The target was a YqgE/AlgH family protein from Spirabiliibacterium, with the sequence: MGQLHHHLLIATPAMDDPFFQRSVIYLCEHNDDGAMGLMLNRMTDTSIAELVSKINFMMADNRRVDSDAVVLLGGPVNLDKGFVLHSKCIPPFERSEAISSDIWLTSSLDVLETLGKPNAPEHYLVTIGCCSWSAGQLEAEIRQNMWLVAPCDARILFDTPYSQRWQSAVALLGISASDLSMEGGRA

The starting design was a 67-residue minibinder: MDKTSKRIYERFLEKAKEGTLTKEDIDFFPILNWSDDIEEVLKEIKENVGNNKELAEIIEEKLKRYR

In silico complex, binder last:
């Protein structure tokens, strides 16, 4: 099985864990030591505007972001850490790596300091926590039909409403959402 | 620690020393401190909240997650 970074994992009906049911996960890293990803369709109660407002208050800055986007729950691991997927910025942020030519992962707060300024990433999403798989675990879960794998489409990351992301990811594979739900709904 | 995280940490420490640090500040702190140094940071903040027993206990409870 090749490396699956910059792909989407799409939970099938065989994924019966309540945390991961109907989830879609962006894979940031996949290698011989394991995998790391960010769930895209599970929200927290914290808006990005609220997050930025708290940062501004702590730093005596009054800049604001006009957005109704929320901080996502990226997974059950590392709940004290934030992760930002975003479009390319020059110069790169302090703890930042390219996952693809157009998608970067940043785990330093300097990216949040740019929000509302001209140097902010054009597109971004913010998570707390992540998903983690040990060596061989993701591959086994795929073989057990728990996940479908699709190439990433940036529209799902940045332009698709949270509640529609699972169906949109399934559609990338040429499969209707109702047909995939057939394991749970019509067979 | 990245430069932004360090500035936010220094602001938290400043508020602790001034006696203006709140429970809301502490509850928000983990989302703001995305560094591997969070345990050391929380310990230093706890040492600087003075006689505020309630804040010290809140910080100590958060510290248990790193031990």
């Amino acid at each position: 099985m090749g490396q699956l970074h910059h792909h989407l994992l799409i939970a099938t009906p065989a994924m019966d864990d309540p945390f991961f049911q109907r989830s879609v996960i962006y894979l940031c890293e996949h290698n011989d030591d394991g995998a790391m990803g960010l769930m895209l369709n599970r929200m927290t109660d914290t808006s990005i505007a609220e997050l930025v407002s708290k940062i501004n208050f702590m730093m005596a800055d009054n800049r604001r972001v006009d957005s109704d986007a929320v901080v996502l729950l990226g997974g059950p691991v590392n709940l004290d850490k934030g992760f930002v997927l975003h479009s390319k910025c020059i110069p790169p942020f302090e703890r930042s790596e390219a996952i693809s030519s157009d998608i970067w992962l940043t785990s330093s707060l300097d990216v949040l300091e740019t929000l509302g300024k001209p140097n902010a990433p054009e597109h971004y999403l913010v998570t707390i926590g992540c998903c983690s798989w040990s060596a061989g675990q993701l591959e086994a879960e795929i073989r057990q039909n728990m996940w479908l794998v699709a190439p990433c489409d940036a529209r799902i990351l940045f332009d698709t409403p949270y509640s529609q992301r699972w169906q949109s990811a399934v559609a990338l594979l040429g499969i209707s959402a109702s047909d995939l739900s057939m394991e749970g709904g019509r067979a | 620690m990245d430069k932004t995280s360090k500035r936010i940490y220094e602001r938290f420490l400043e508020k602790a020393k001034e006696g203006t640090l709140t429970k809301e500040d502490i509850d928000f702190f983990p989302i703001l401190n995305w560094s591997d140094d969070i345990e050391e940071v929380l310990k230093e903040i706890k040492e600087n909240v003075g006689n505020n027993k309630e804040l010290a206990e809140i910080i100590e409870e958060k510290l248990k997650r790193y031990r």

The site had a hydrophobic patch formed by the target's helical residues L51, I55, M58 and M59, with K54 alongside. The binder's first two helices lay against this patch. Binder W34 reached from a loop toward target G82, V84, L109 and L112. Acidic residues flanked the site, with target E94, D110 and E113 near the binder's N-terminus and D80 in another target loop.

All structures and effects on binding described here were computed, not measured, and may be mistaken. Each round mutated the best design so far, called the template, and was compared with it. Mutations always refer to the binder.

Round 1 introduced K15M in the first helix, and predicted binding was improved. Both lysine and methionine lay against target M58, but methionine probably offered this nonpolar side chain a more suitable, uncharged partner. Nearby, binder I8 gained contact with target M58, and binder D25 formed a salt bridge with target K54. The mutant became the template.

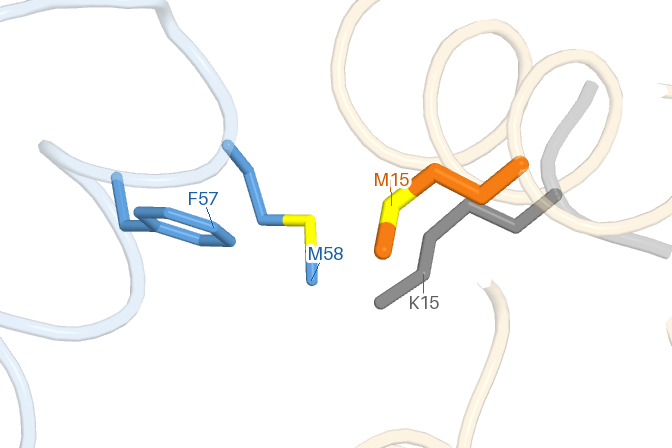
K15M beside target F57 and M58, with the old side chain in gray, the new one in orange and target residues in blue. Each close-up shows one of several predicted models, with close polar atoms joined by dashes; the text counts only contacts that most of the models share.

Round 2 tested R7K, which left predicted binding essentially unchanged. In the first helix, arginine had touched target M59 and paired with target E113. Lysine kept only the M59 contact, and the bridge from binder D25 to target K54 also disappeared. Neither salt bridge seemed decisive in this setting. The template kept R7.

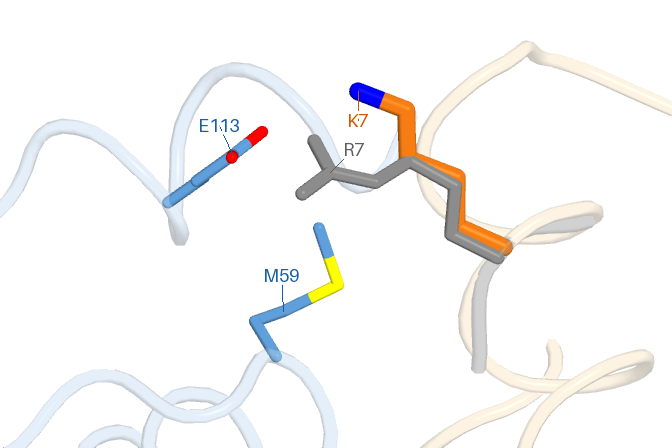
R7K with target M59 and E113.

In round 3, I31L and I38Q together ranked higher. In the second helix, L31 retained contact with target T46 while exchanging target L51 for I128. In the third helix, I38 had made no steady contact, whereas glutamine rested against target D80 and hydrogen-bonded to its backbone. Either the altered packing or the new polar contact could have helped, and both mutations were carried forward.

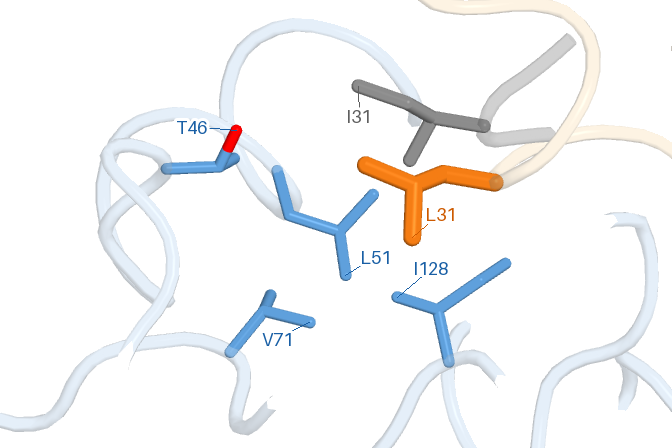
I31L among target T46, L51, V71 and I128.

Round 4 combined the reversion L31I with W34F and was computed to be unfavorable. Residue 31 moved back from target I128 to L51. Phenylalanine preserved most of the tryptophan's neighbors, losing target K81 and gaining F83. The smaller ring may have filled the space less well, but its effect could not be separated from the reversion. The template retained L31 and W34.

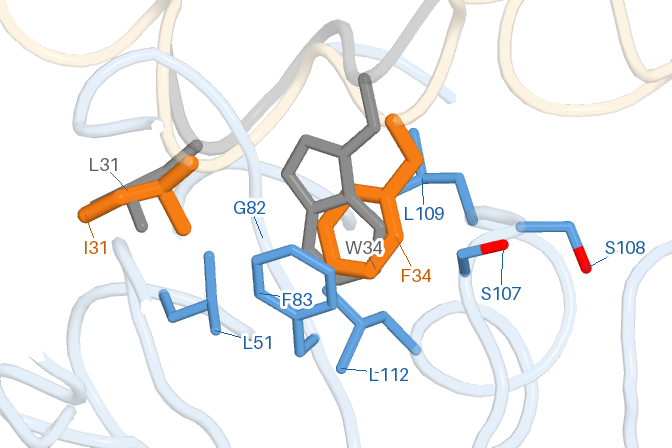
W34F and L31I with target L51, G82, F83, S107, S108, L109 and L112.

With D2N in round 5, predicted binding was reduced. Although the aspartate sat close to the like charges of target E94 and D110, it touched S108 and hydrogen-bonded to the backbone of L109. Asparagine kept only a contact with target E94, and binder K3 lost its backbone hydrogen bond to that residue. A carboxylate is a good acceptor for a backbone NH at the start of a helix, which plausibly outweighed the repulsion. D2 stayed.

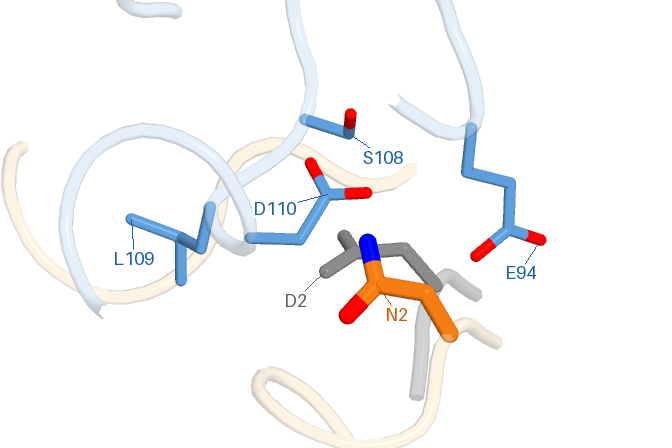
D2N near target E94, S108, L109 and D110.

Round 6 paired F12M with V41L, a combination computed to be favorable. Methionine in the first helix lay against target M58, as phenylalanine had, while position 41 in the third helix had no steady target contact before or after. The contacts therefore did not explain the gain, although a flexible methionine might fit better or leucine might improve the binder's own packing. Both entered the template.

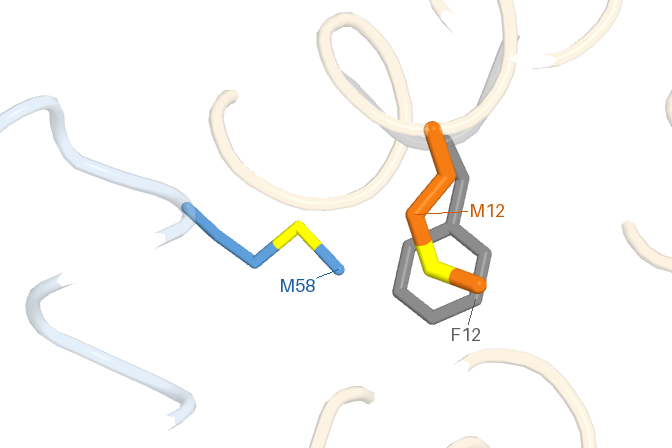
F12M beside target M58.

In round 7, P30E with L31F ranked far lower. Proline had only grazed target D80 and I128, and glutamate found no steady partner. Phenylalanine kept target T46 but traded I128 for L51. Elsewhere, binder I8 lost target I55 and binder M15 lost target F57. The bulky ring may have displaced the helices, or the new acid may have been repelled by target D80. Neither mutation was kept.

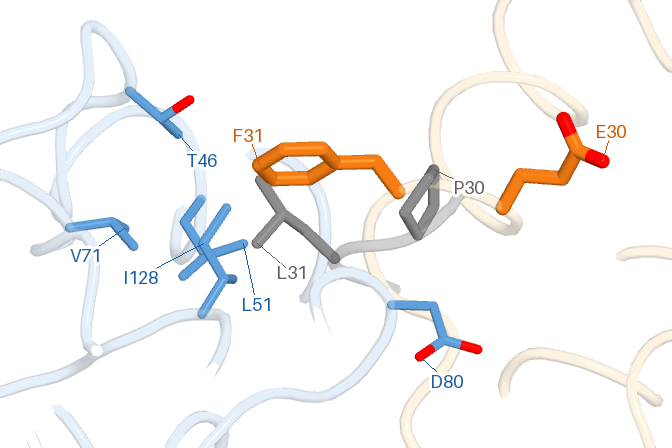
L31F and P30E with target T46, L51, V71, D80 and I128.

Round 8 made D2S and M15L, and predicted binding was reduced. Serine lost the hydrogen bond to the backbone of target L109 and made only glancing contacts, in keeping with the earlier sign that position 2 benefited from a carboxylate. Leucine still touched target M58 but no longer reached F57. Either loss could have contributed, and the template remained as it was.

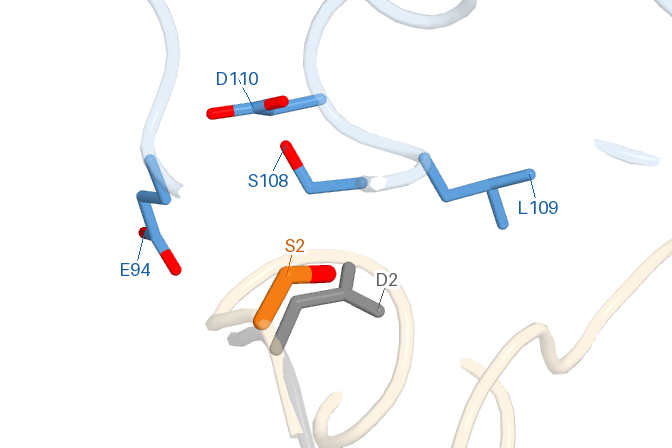
D2S near target E94, S108, L109 and D110.

I8F, in round 9, was computed to be unfavorable. The ring kept the isoleucine's contacts with target I55, M58 and M59 and even added L109. However, binder T4 lost target M59 and binder D25 lost target M58. A larger side chain at this first-helix position apparently gained its own contact at the expense of others, so I8 was retained.

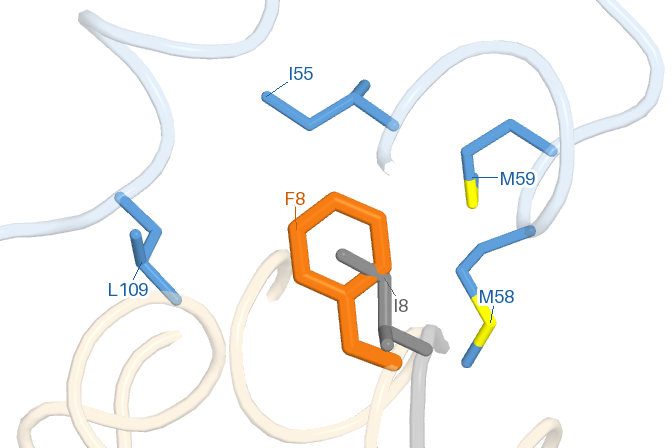
I8F among target I55, M58, M59 and L109.

Round 10 introduced N33D in the loop after the second helix, and predicted binding was greatly reduced. Both side chains merely brushed target D80 and L109, so direct contacts explained little. Because aspartate and asparagine are similar in size, the added negative charge near target D80 was a plausible cause. The mutation was discarded.

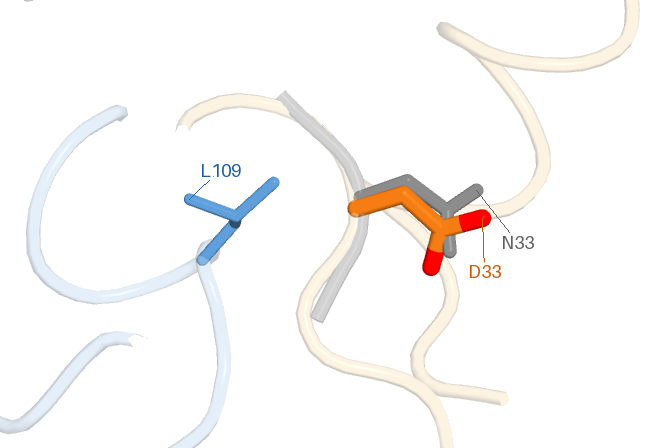
N33D beside target L109.

Round 11 combined R7K with N33V and ranked far higher. Lysine touched target M59 as arginine had, and valine only skimmed target D80. Further along the loop, binder S35 gained a backbone-to-backbone hydrogen bond with target D80, although binder D36 came close to that acid and binder W34 lost target V84. Since R7K alone had been neutral on an earlier template, N33V was the likelier source of the gain. Its branched side chain may have restricted the loop to a shape suited to backbone pairing. Both mutations joined the template.

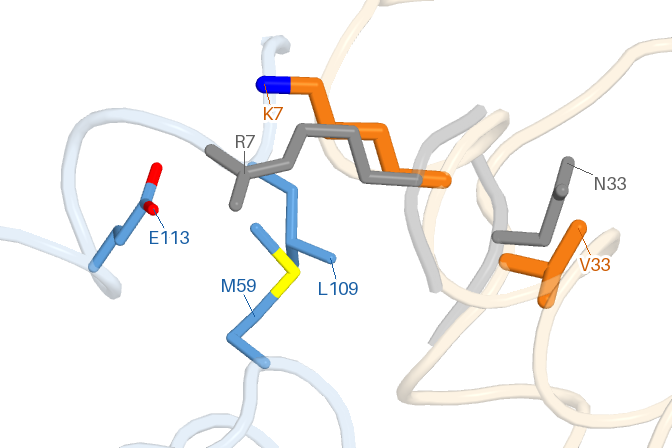
R7K and N33V with target M59, L109 and E113.

In round 12, D25G and S35N were computed to be strongly unfavorable. Asparagine preserved the backbone bond to target D80, whereas glycine gave up the aspartate's salt bridge with target K54 and its contact with M58. Glycine also tends to destabilize helices. These changes suggested a cost at position 25, but a contribution from S35N could not be excluded. The template kept D25 and S35.

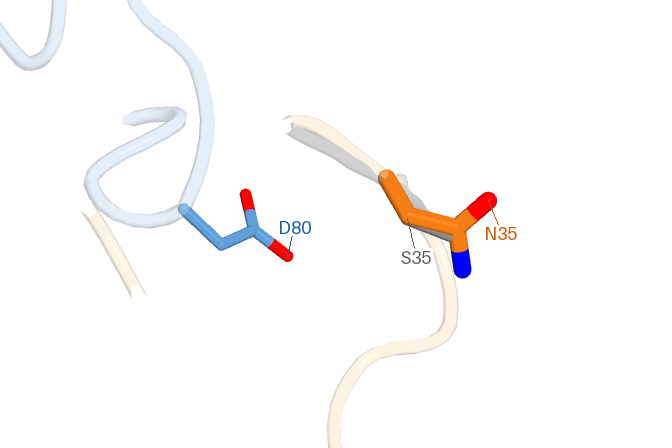
S35N beside target D80.

Round 13 placed F28G and L32I in the second helix, and predicted binding was sharply reduced. F28 had spread across target T46, E50, L51 and K54, while glycine offered only a backbone hydrogen bond to K54. L32 had rested on target K54 and I55, but isoleucine held neither. Binder E24 also lost its salt bridge to target K54. The pair stripped much of the packing from this helix and was not adopted.

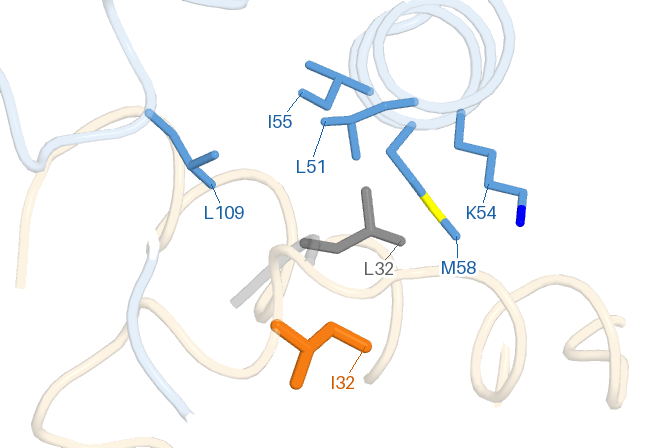
L32I with target L51, K54, I55, M58 and L109.

F28G appeared again in round 14, now with R65Q, and the design ranked lower. Glycine made no steady target contact, and binder D25 lost its bridge to target K54. In the fourth helix, glutamine failed to keep the arginine's hydrogen bond to the backbone of target L79. Both designs containing F28G had thus fallen behind, suggesting that the ring mattered, although it was never removed alone. The template was retained.

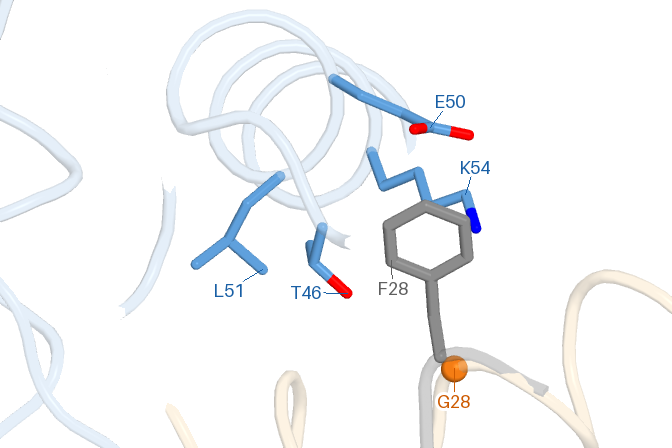
F28G with target T46, E50, L51 and K54.

Round 15 tested K7A with R11Q, and predicted binding was about the same. Even alanine maintained the contact with target M59, and glutamine, like arginine, scarcely reached target M58. These first-helix positions appeared to need neither a long side chain nor a positive charge. With no clear gain, the template kept K7 and R11.

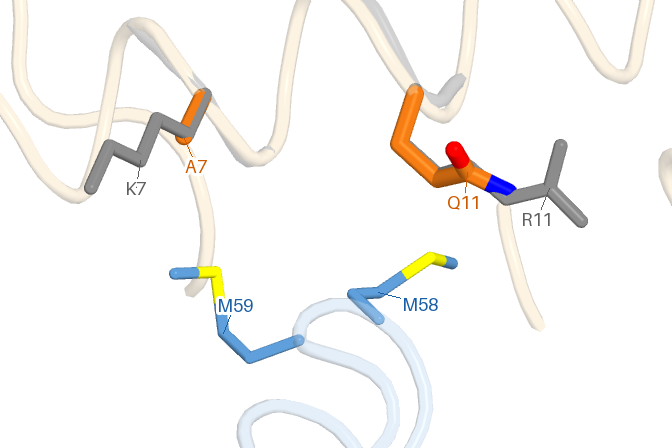
K7A and R11Q beside target M58 and M59.

D2E and R11K, in round 16, were computed to be roughly neutral. Glutamate preserved the contacts with target S108 and L109, including the hydrogen bond to the L109 backbone, and also reached target R95. Residue 11 remained at the fringe of target M58. Set against asparagine and serine, this result supported a preference for an acid of either length at binder position 2. The template did not change.

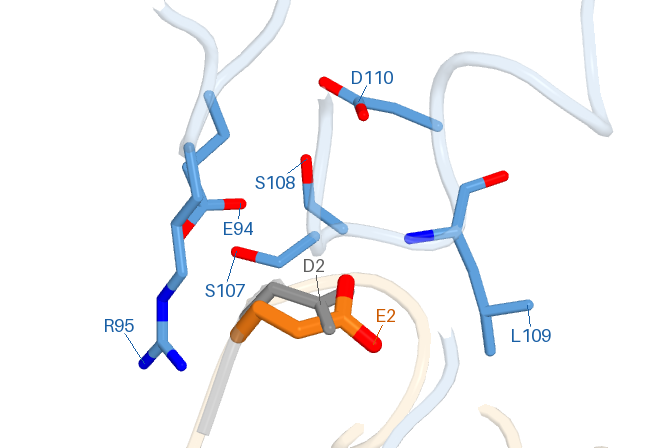
D2E among target E94, R95, S107, S108, L109 and D110.

Round 17 brought together F28H and Q38R, which ranked far lower. The more polar histidine lost the phenylalanine's broad packing and only grazed target K54. Arginine kept the glutamine's contacts with target D80 and added a salt bridge, yet binder S35 lost its backbone bond to that residue and binder W34 lost target K81. The new charge pair apparently could not offset these losses, and neither mutation was kept.

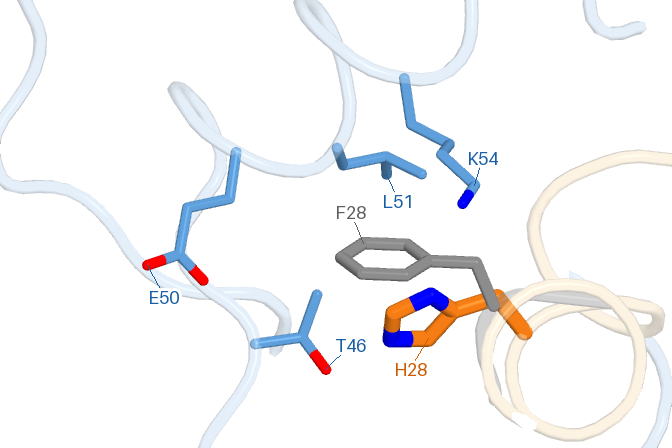
F28H with target T46, E50, L51 and K54.

The best design was therefore the template from round 11, carrying R7K, F12M, K15M, I31L, N33V, I38Q and V41L. It ranked far higher than the starting design, and its interface was predicted with confidence.

Its sequence was: MDKTSKKIYERMLEMAKEGTLTKEDIDFFPLLVWSDDQEELLKEIKENVGNNKELAEIIEEKLKRYR

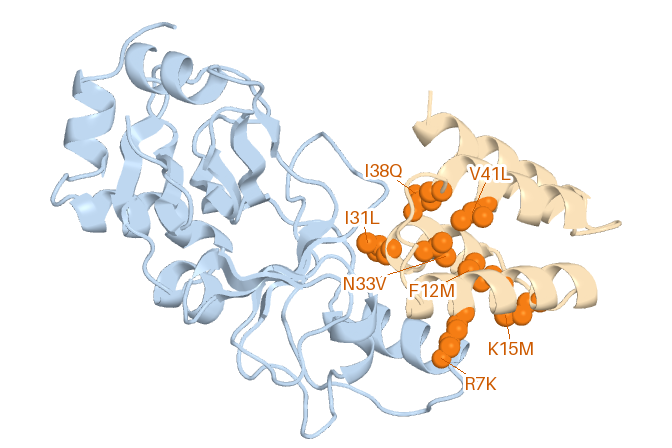
The final complex, with the target in pale blue, the binder in pale orange and side chains that differ from the start as orange spheres.

The predictions favored a binder that covered the target's hydrophobic patch with nonpolar side chains of suitable size. Binder I8, M12 and M15 gathered around target M58, while binder F28, L31 and L32 covered target T46, L51, K54, I55 and I128. The large aromatic W34 of the binder sat between target G82 and L109. Binder positions 7 and 11 tolerated substitution.

Around this packing, the predictions favored acids at binder positions 24 and 25 facing target K54, together with hydrogen bonds to the target's backbone. An acid at binder position 2 engaged target L109, binder S35 and Q38 engaged target D80, and binder R65 engaged target L79. Valine at binder position 33 appeared to support the loop's pairing. The clearest changes to avoid were asparagine at position 2, a bulky ring at 8 and an acid at 33. Paired mutations also argued, less directly, against glycine at 25 or 28, histidine at 28, and phenylalanine at 31 or 34.